The surface that the binder covered lay on a hydrolase from Caudoviricetes, the tailed phages. It was a patch of helices, loops and a stretch of strand, where histidines, a tyrosine and a leucine sat among charged side chains.

The target had this sequence: MATLIDYTQIAIPDDPAKLGLTYIAGPMTLVGPPTWNYPAFDDMANRLRAVGIPVISPHELHPASEDTPWDWYLRRDLTQLVKCSRIVMLKDWHLSRGARLEHEVAMSLEMDVYYPHDYASLGI

The starting design, a helical minibinder of 64 residues, had this one: SRKRVVLAFAIEAQETLASGDKELIEMKKEVTEEILEEFKEAGRTELYDAYMGLFKIFMEKLNQ

Here is the predicted structure of the unmutated complex.
């Protein structure tokens, strides 16, 4: 069971690079209950934090639920994404409609995008 | 950059093909078809061409 974090106290910054926050995007529901793909998100968050990179991640924002509509998740996820200056894409992210959309938003916001083959450049 | 996106997909596609996981290969082929339609409708020609290449590779593997 993932630990939840209340990110709402972080305002949308005028200059996101000054906060240096990193968003984690990838397939959450590719693996079903009880854990969903939370272990992959948690592993990435731990790896980033171990090298001093601050993280906002959807797996810490809200619990997975079969009864919660996709647009409810998306609205909350996008609200946090726009605070970040970096996005890390998990393996198989293109299988996820949400991750593909977050990737397009990140590209439009000129965020720094990291793919699995880029992880070494972050020290992870 | 669009070149980095294409490279990332190509690298991940090679890993998927090497895995021999036919179910995953089929899933990625189907998603690539969806992405192709989206890029065609949006006029994203460079990305369409890149994903068409990936689609063909997946199709070839599945037909072996």
């Amino acid at each position: 069971m993932a630990t939840l974090i209340d990110y709402t106290q972080i305002a949308i910054p005028d200059d996101p690079a000054k906060l240096g926050l990193t968003y984690i995007a990838g397939p959450m529901t590719l693996v079903g209950p009880p854990t969903w793909n939370y272990p992959a998100f948690d592993d990435m968050a731990n790896r980033l934090r171990a090298v001093g990179i601050p993280v906002i991640s959807p797996h810490e924002l809200h619990p997975a639920s079969e009864d919660t509509p996709w647009d409810w998740y998306l609205r909350r996820d996008l609200t946090q994404l726009v605070k970040c200056s970096r996005i890390v894409m998990l393996k198989d992210w293109h299988l996820s409609r949400g991750a593909r959309l977050e990737h397009e938003v990140a590209m439009s916001l000129e965020m720094d995008v990291y793919y699995p083959h880029d992880y070494a450049s972050l020290g992870i | 950059s669009r070149k980095r996106v294409v490279l990332a997909f190509a690298i991940e596609a090679q890993e998927t093909l090497a895995s021999g996981d036919k179910e995953l290969i089929e899933m990625k082929k189907e998603v690539t078809e969806e992405i192709l339609e989206e890029f065609k409708e949006a006029g994203r020609t460079e990305l369409y061409d890149a994903y068409m290449g990936l689609f063909k590779i997946f199709m070839e593997k599945l037909n072996q």

In the binder's first helix, Arg4, Val5, Ala8, Phe9, Ile11 and Glu12 faced the target, as did Lys28, Val31 and Ile35 in its second. Each mutant was made from the best design so far, the current lead, and compared with it. Every structure and outcome here came from computation, with nothing measured at the bench.

The first mutant put leucine in place of Ile11, and its predicted binding outlook was negative. Ile11 had rested against the target's His117, whereas the leucine version could not be placed on the target with confidence. The two side chains are equal in size, so the difference probably lay in shape, with isoleucine's branch near the backbone better suited to the histidine ring.

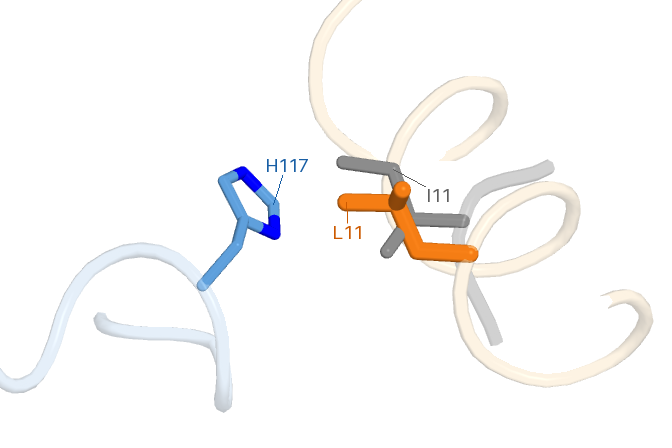
Leucine in place of the binder's Ile11 beside the target's His117, with the old side chain gray, the new one orange and the target residue blue. Throughout, dashed lines are the polar contacts of just the one model drawn; the text follows the consensus of the predictions, so the two can differ.

With alanine in place of Val31, in the second helix, predicted affinity went up. Valine had touched the target's His94 and Leu95, and alanine kept only Leu95. Elsewhere, though, the binder's Val5 gained the target's Trp93 and Tyr115, and its Ile35 reached the target's His94. The smaller side chain seemed to let both helices settle closer. This mutant became the current lead.

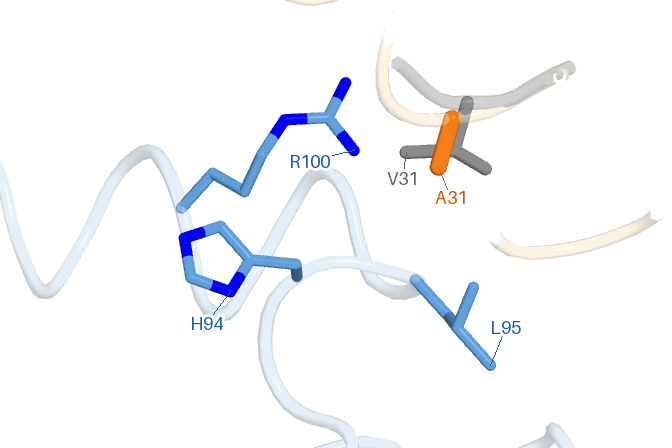
Alanine in place of Val31, with the target's His94, Leu95 and Arg100.

Glutamine in place of Glu34 was worth a look, because it badly impaired predicted binding. From the second helix, Glu34 had formed a salt bridge with the target's Arg100, and after the swap no reliable complex emerged. Glutamine keeps nearly the same shape while giving up the negative charge, which suggested that the charge mattered.

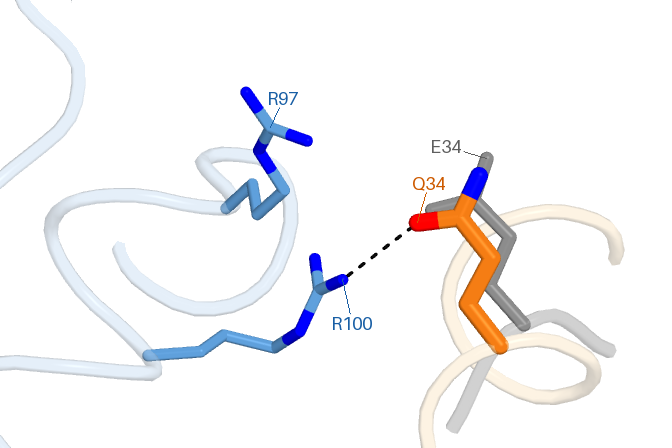
Glutamine in place of Glu34, with the target's Arg97 and Arg100.

Isoleucine in place of Ala8 led to a large loss of predicted affinity. The alanine's methyl group had sat against the target's Tyr115, and the mutant had no convincing bound position. Most likely there was too little room between the first helix and that ring for a branched side chain.

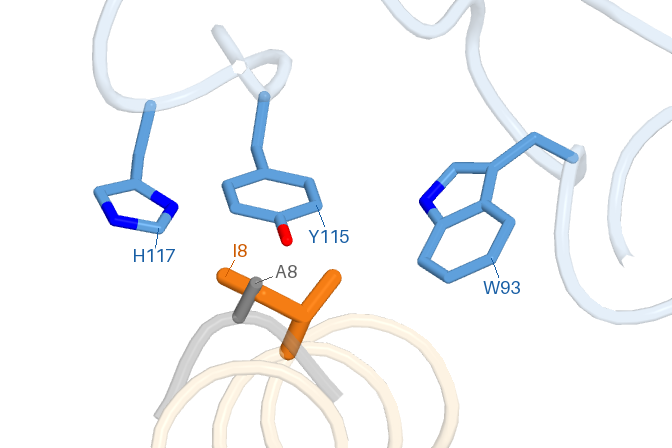
Isoleucine in place of Ala8, with the target's Trp93, Tyr115 and His117.

For asparagine in place of Ile35, the computed binding outlook was strongly negative. Ile35 had lain against the target's His94 and Arg100, but with asparagine the binder's placement became uncertain. A histidine ring and an arginine's carbon stem both offer surface for nonpolar packing, which a short polar amide presumably covered poorly.

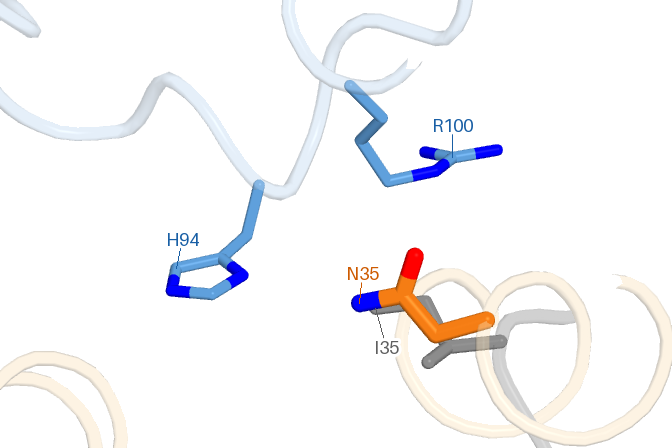
Asparagine in place of Ile35, with the target's His94 and Arg100.

With tryptophan in place of Ser1, predicted affinity stayed about the same. At the binder's tip, serine had only grazed the target's Met107, and the big ring did no more. The binder's Glu12 and Lys28 lost their hydrogen bond, packing and salt bridge with the target's Asp92, at no evident net cost. The current lead kept its serine.

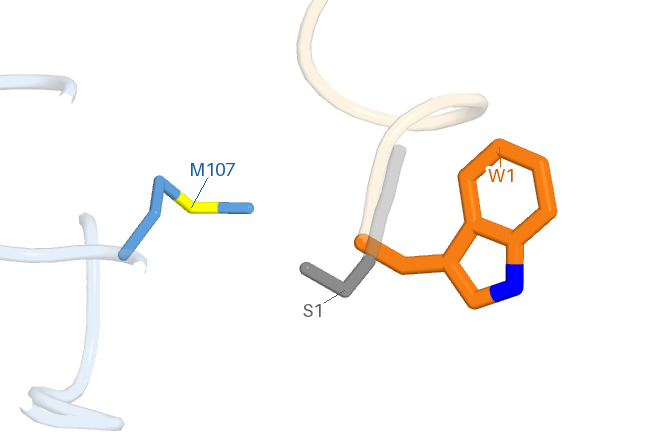
Tryptophan in place of Ser1, with the target's Met107.

Tryptophan in place of Met27 deserved attention, because it sharply weakened modelled binding. This second-helix methionine had leaned on the target's Leu95, and the mutant found no trustworthy fit. Methionine can bend to follow a surface, whereas a broad, rigid ring may have been too much for the space.

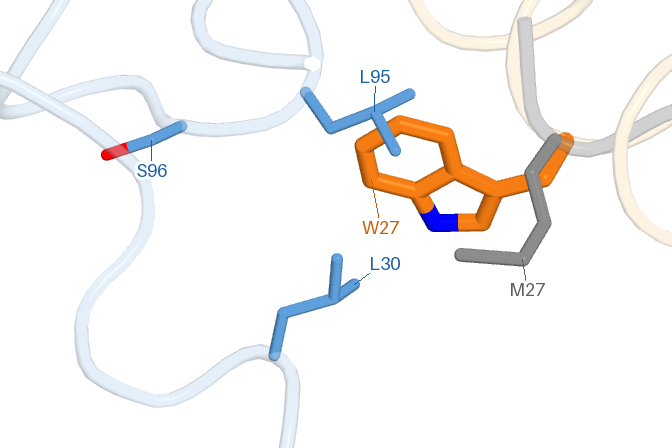
Tryptophan in place of Met27, overlaid on the earlier design's pose, with the target's Leu30, Leu95 and Ser96.

Leucine in place of Tyr51 brought a steep loss in predicted affinity. The tyrosine had reached from the third helix to make a hydrogen bond with the target's His94. Leucine has neither the hydroxyl nor the ring, and the absence of either could have explained why the complex was no longer well defined.

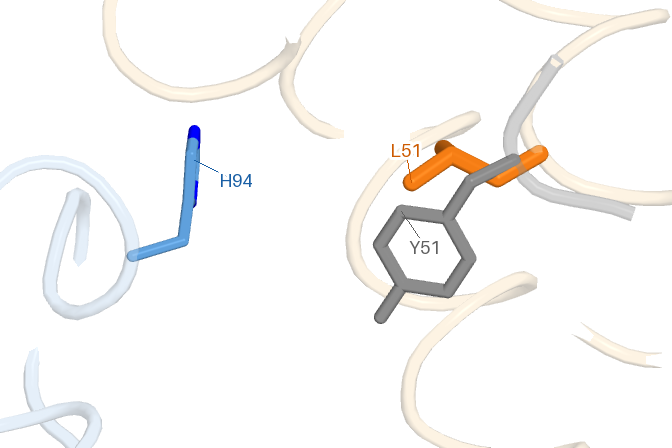
Leucine in place of Tyr51, with the target's His94.

For histidine in place of Tyr51, the predicted binding outlook was strongly negative too. The tyrosine's bond to the target's His94 gave way to an uncertain arrangement of the two proteins. Histidine is aromatic and can form hydrogen bonds, but it is shorter, so the position appeared to need tyrosine's reach and geometry.

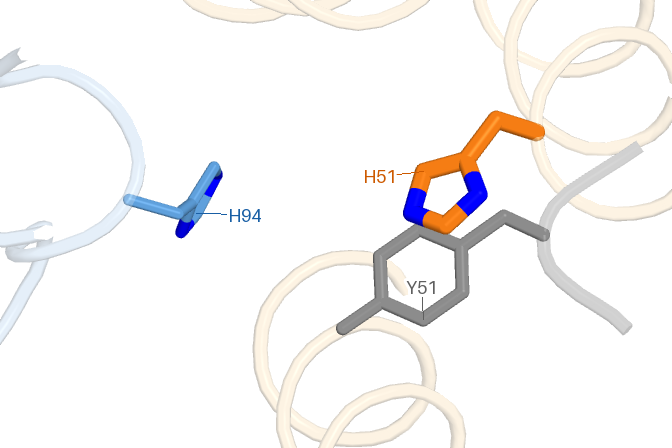
Histidine in place of Tyr51, with the target's His94.

With leucine in place of Arg44, in a binder loop, predicted affinity rose. The arginine had made a salt bridge with the target's Glu104, while leucine made no lasting contact. Meanwhile the binder's Glu12 traded its hydrogen bond to the backbone of the target's Asp92 for one to the target's His94. That shift may have helped, though the contacts at the swapped position did not explain the gain. This mutant became the current lead, carrying Ala31 with it.

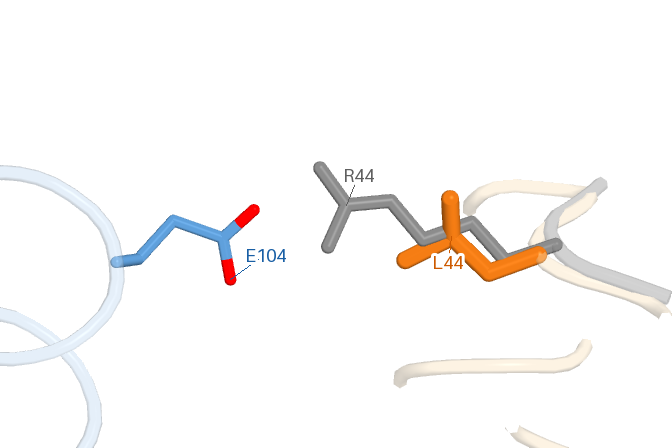
Leucine in place of Arg44, with the target's Glu104.

Alanine in place of Tyr51 merited a look, because it greatly reduced predicted binding. A methyl group could not span the distance to the target's His94 as tyrosine had, and no dependable complex appeared. With leucine and histidine also faring badly, the likeliest requirement was a hydroxyl held out on a long, rigid ring.

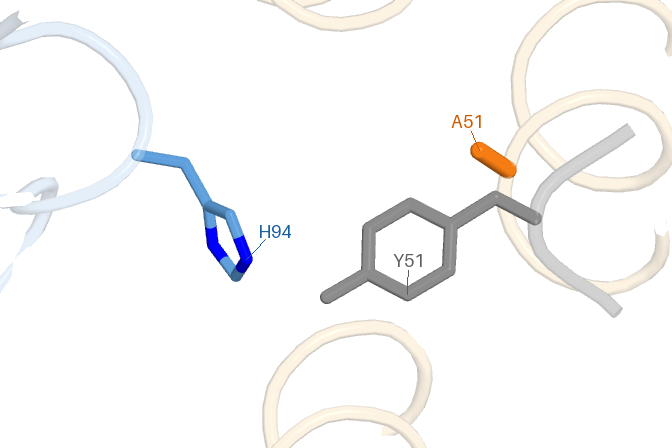
Alanine in place of Tyr51, overlaid on the earlier design's pose, with the target's His94.

Proline in place of Ala8 gave a large loss of computed affinity. Where alanine had nestled against the target's Tyr115, the proline mutant had no clear docking position. Proline lacks the backbone hydrogen that a helix uses for bonding, so it may have bent the first helix as well as crowding the contact.

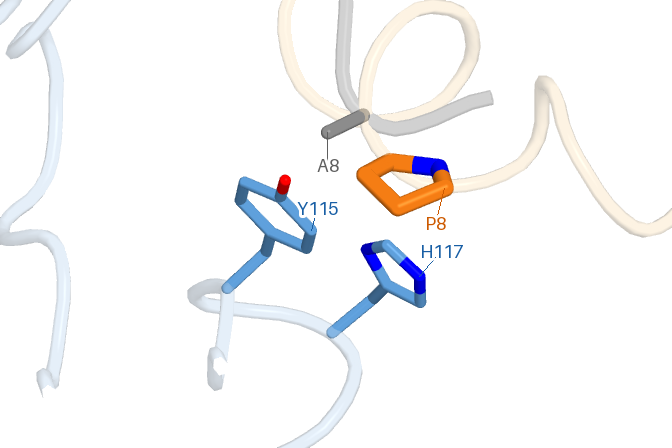
Proline in place of Ala8, overlaid on the earlier design's pose, with the target's Tyr115 and His117.

For isoleucine in place of Met27, the modelled binding outlook was far poorer. In the current lead, methionine touched both Leu30 and Leu95 of the target, and the mutant could not be positioned reliably. Isoleucine and tryptophan are both hydrophobic, so their results together pointed to methionine's slender, flexible shape as the useful feature.

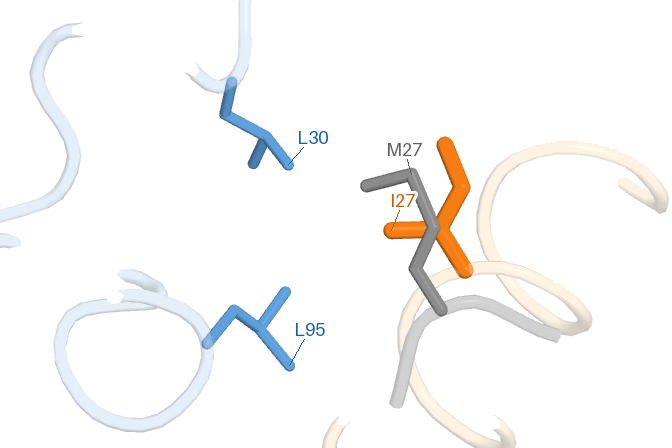
Isoleucine in place of Met27, with the target's Leu30 and Leu95.

With phenylalanine in place of Lys28, predicted affinity went up. By this stage the lysine's only steady partner was the target's Leu95, and phenylalanine kept that contact. The binder's Glu12 also gained packing against the target's Asp92, and its Tyr51 against the target's His94. A nonpolar ring plausibly made a better neighbor for leucine than a charged chain had. This swap joined Ala31 and Leu44 in the current lead.

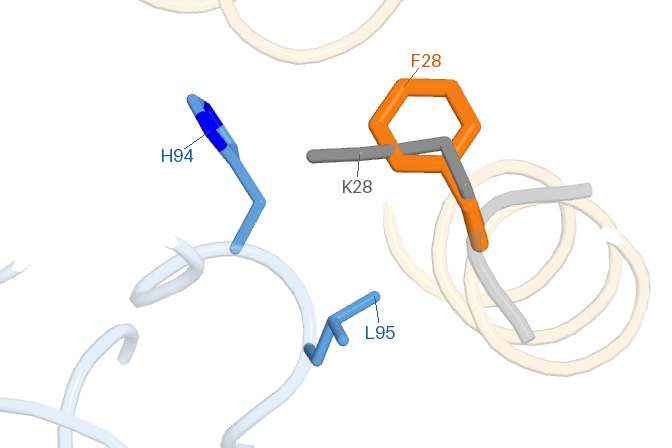
Phenylalanine in place of Lys28, with the target's His94 and Leu95.

Leucine in place of Ala8 was worth examining, because it severely impaired predicted binding. The close fit of alanine on the target's Tyr115 gave way to a poorly defined complex. Leucine is comfortable in helices, so excess bulk became the simplest explanation to cover it along with isoleucine and proline.

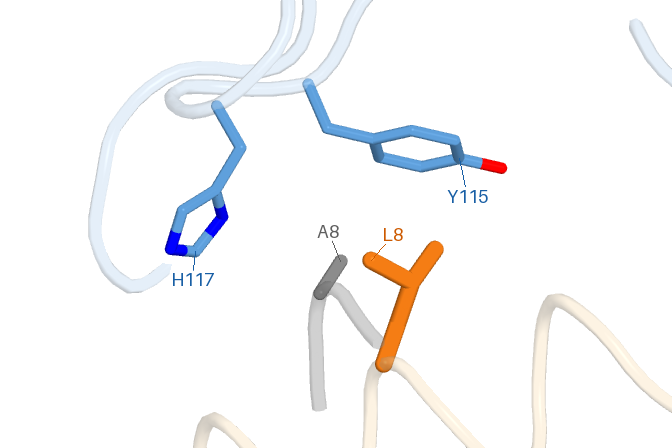
Leucine in place of Ala8, with the target's Tyr115 and His117.

Glutamate in place of Phe9 produced a heavy loss of predicted affinity. The phenylalanine had pressed against the target's His94 from the first helix, and the mutant had no credible bound arrangement. Glutamate removed the ring and probably put a charge where shedding water would be costly.

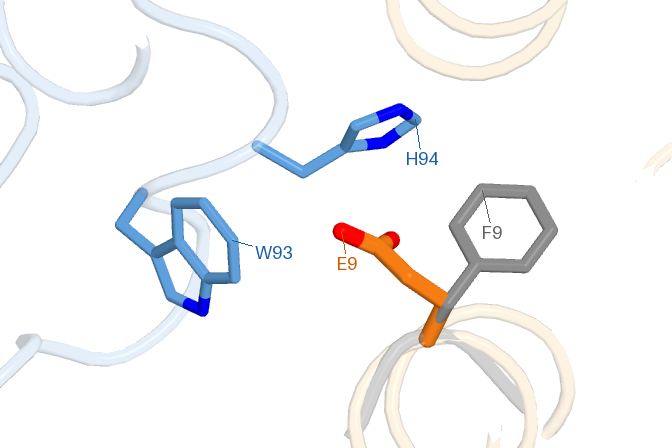
Glutamate in place of Phe9, with the target's Trp93 and His94.

For arginine in place of Leu44, restoring the starting residue, the predicted binding outlook was neutral. Leucine had no steady partner, and arginine recovered the salt bridge with the target's Glu104 to no clear benefit, perhaps because water competes well for such pairs. Leucine's earlier advantage thus looked uncertain, or dependent on the rest of the sequence. The current lead retained Leu44.

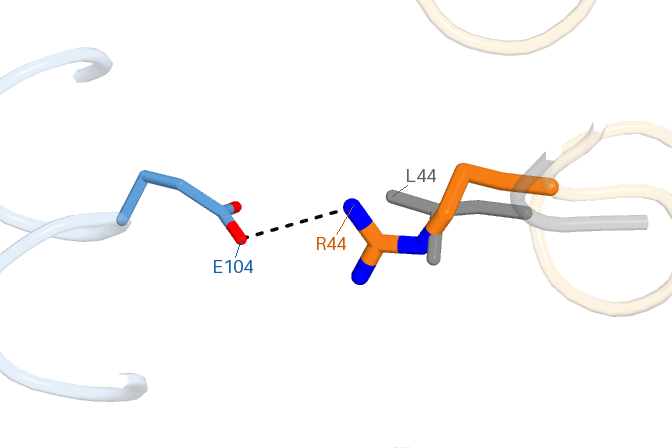
Arginine in place of Leu44, with the target's Glu104.

With histidine in place of Phe9, predicted affinity fell a long way. The new ring still touched the target's His94, as phenylalanine had. However, the binder's Tyr51 lost both its hydrogen bond and its packing with that residue, and its Glu12 no longer rested on the target's Asp92. Taken with the glutamate result, this suggested that a large nonpolar ring here also supported the neighboring contacts.

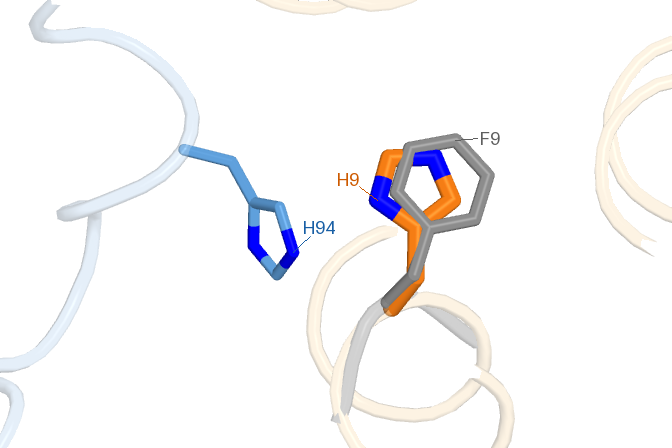
Histidine in place of Phe9, with the target's His94.

Phenylalanine in place of Arg4 was of interest, because it greatly weakened predicted binding. The arginine had lain along the target's Tyr115 and formed a salt bridge with its Asp118, while the mutant's placement was doubtful. Phenylalanine might pack on a tyrosine, but it cannot pair with an aspartate, so the lost charge was a likely cause.

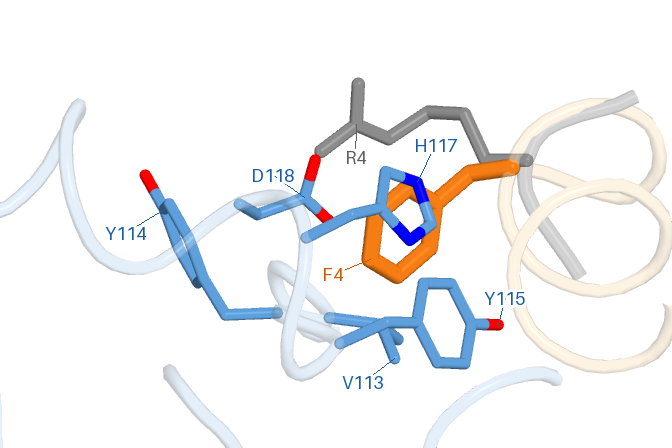
Phenylalanine in place of Arg4, overlaid on the earlier design's pose, with the target's Val113, Tyr114, Tyr115, His117 and Asp118.

The best design overall carried phenylalanine in place of Lys28, alanine in place of Val31 and leucine in place of Arg44. It was predicted to bind far better than the start, and its interface was modelled with confidence.

Its sequence was: SRKRVVLAFAIEAQETLASGDKELIEMFKEATEEILEEFKEAGLTELYDAYMGLFKIFMEKLNQ

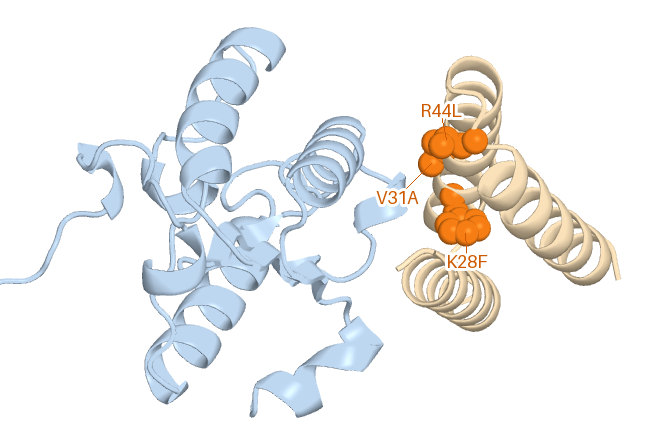
The whole final complex, with the target pale blue, the binder pale orange and the side chains that differ from the start as orange spheres.

So what did this target want from a binder? The predictions favored surrounding the target's His94 from all three helices. That meant a nonpolar aromatic ring at the binder's Phe9, a hydrophobic side chain at Ile35, and the long, hydrogen-bonding ring of Tyr51. The binder's Glu12 added hydrogen bonds there, although it was never swapped.

Beside the target's Leu30 and Leu95, the predictions favored nonpolar side chains of particular shapes: a flexible methionine at binder position 27, phenylalanine at 28 and a small alanine at 31. Along the target's Tyr115 and His117, they favored alanine at binder position 8 and isoleucine at 11. They also favored two charge pairs, the binder's Arg4 with the target's Asp118 and the binder's Glu34 with the target's Arg100. A salt bridge from binder position 44 offered no clear advantage, and neither did bulk at position 1.

The things to avoid in the binder, by these predictions, were larger residues or proline at position 8, polar replacements at 9 or 35, bulky or branched ones at 27, shorter ones at 51, and loss of charge at 4 or 34. Even swaps that looked conservative could lower predicted affinity, so each side chain had to be judged by its shape and reach as well as its chemical class.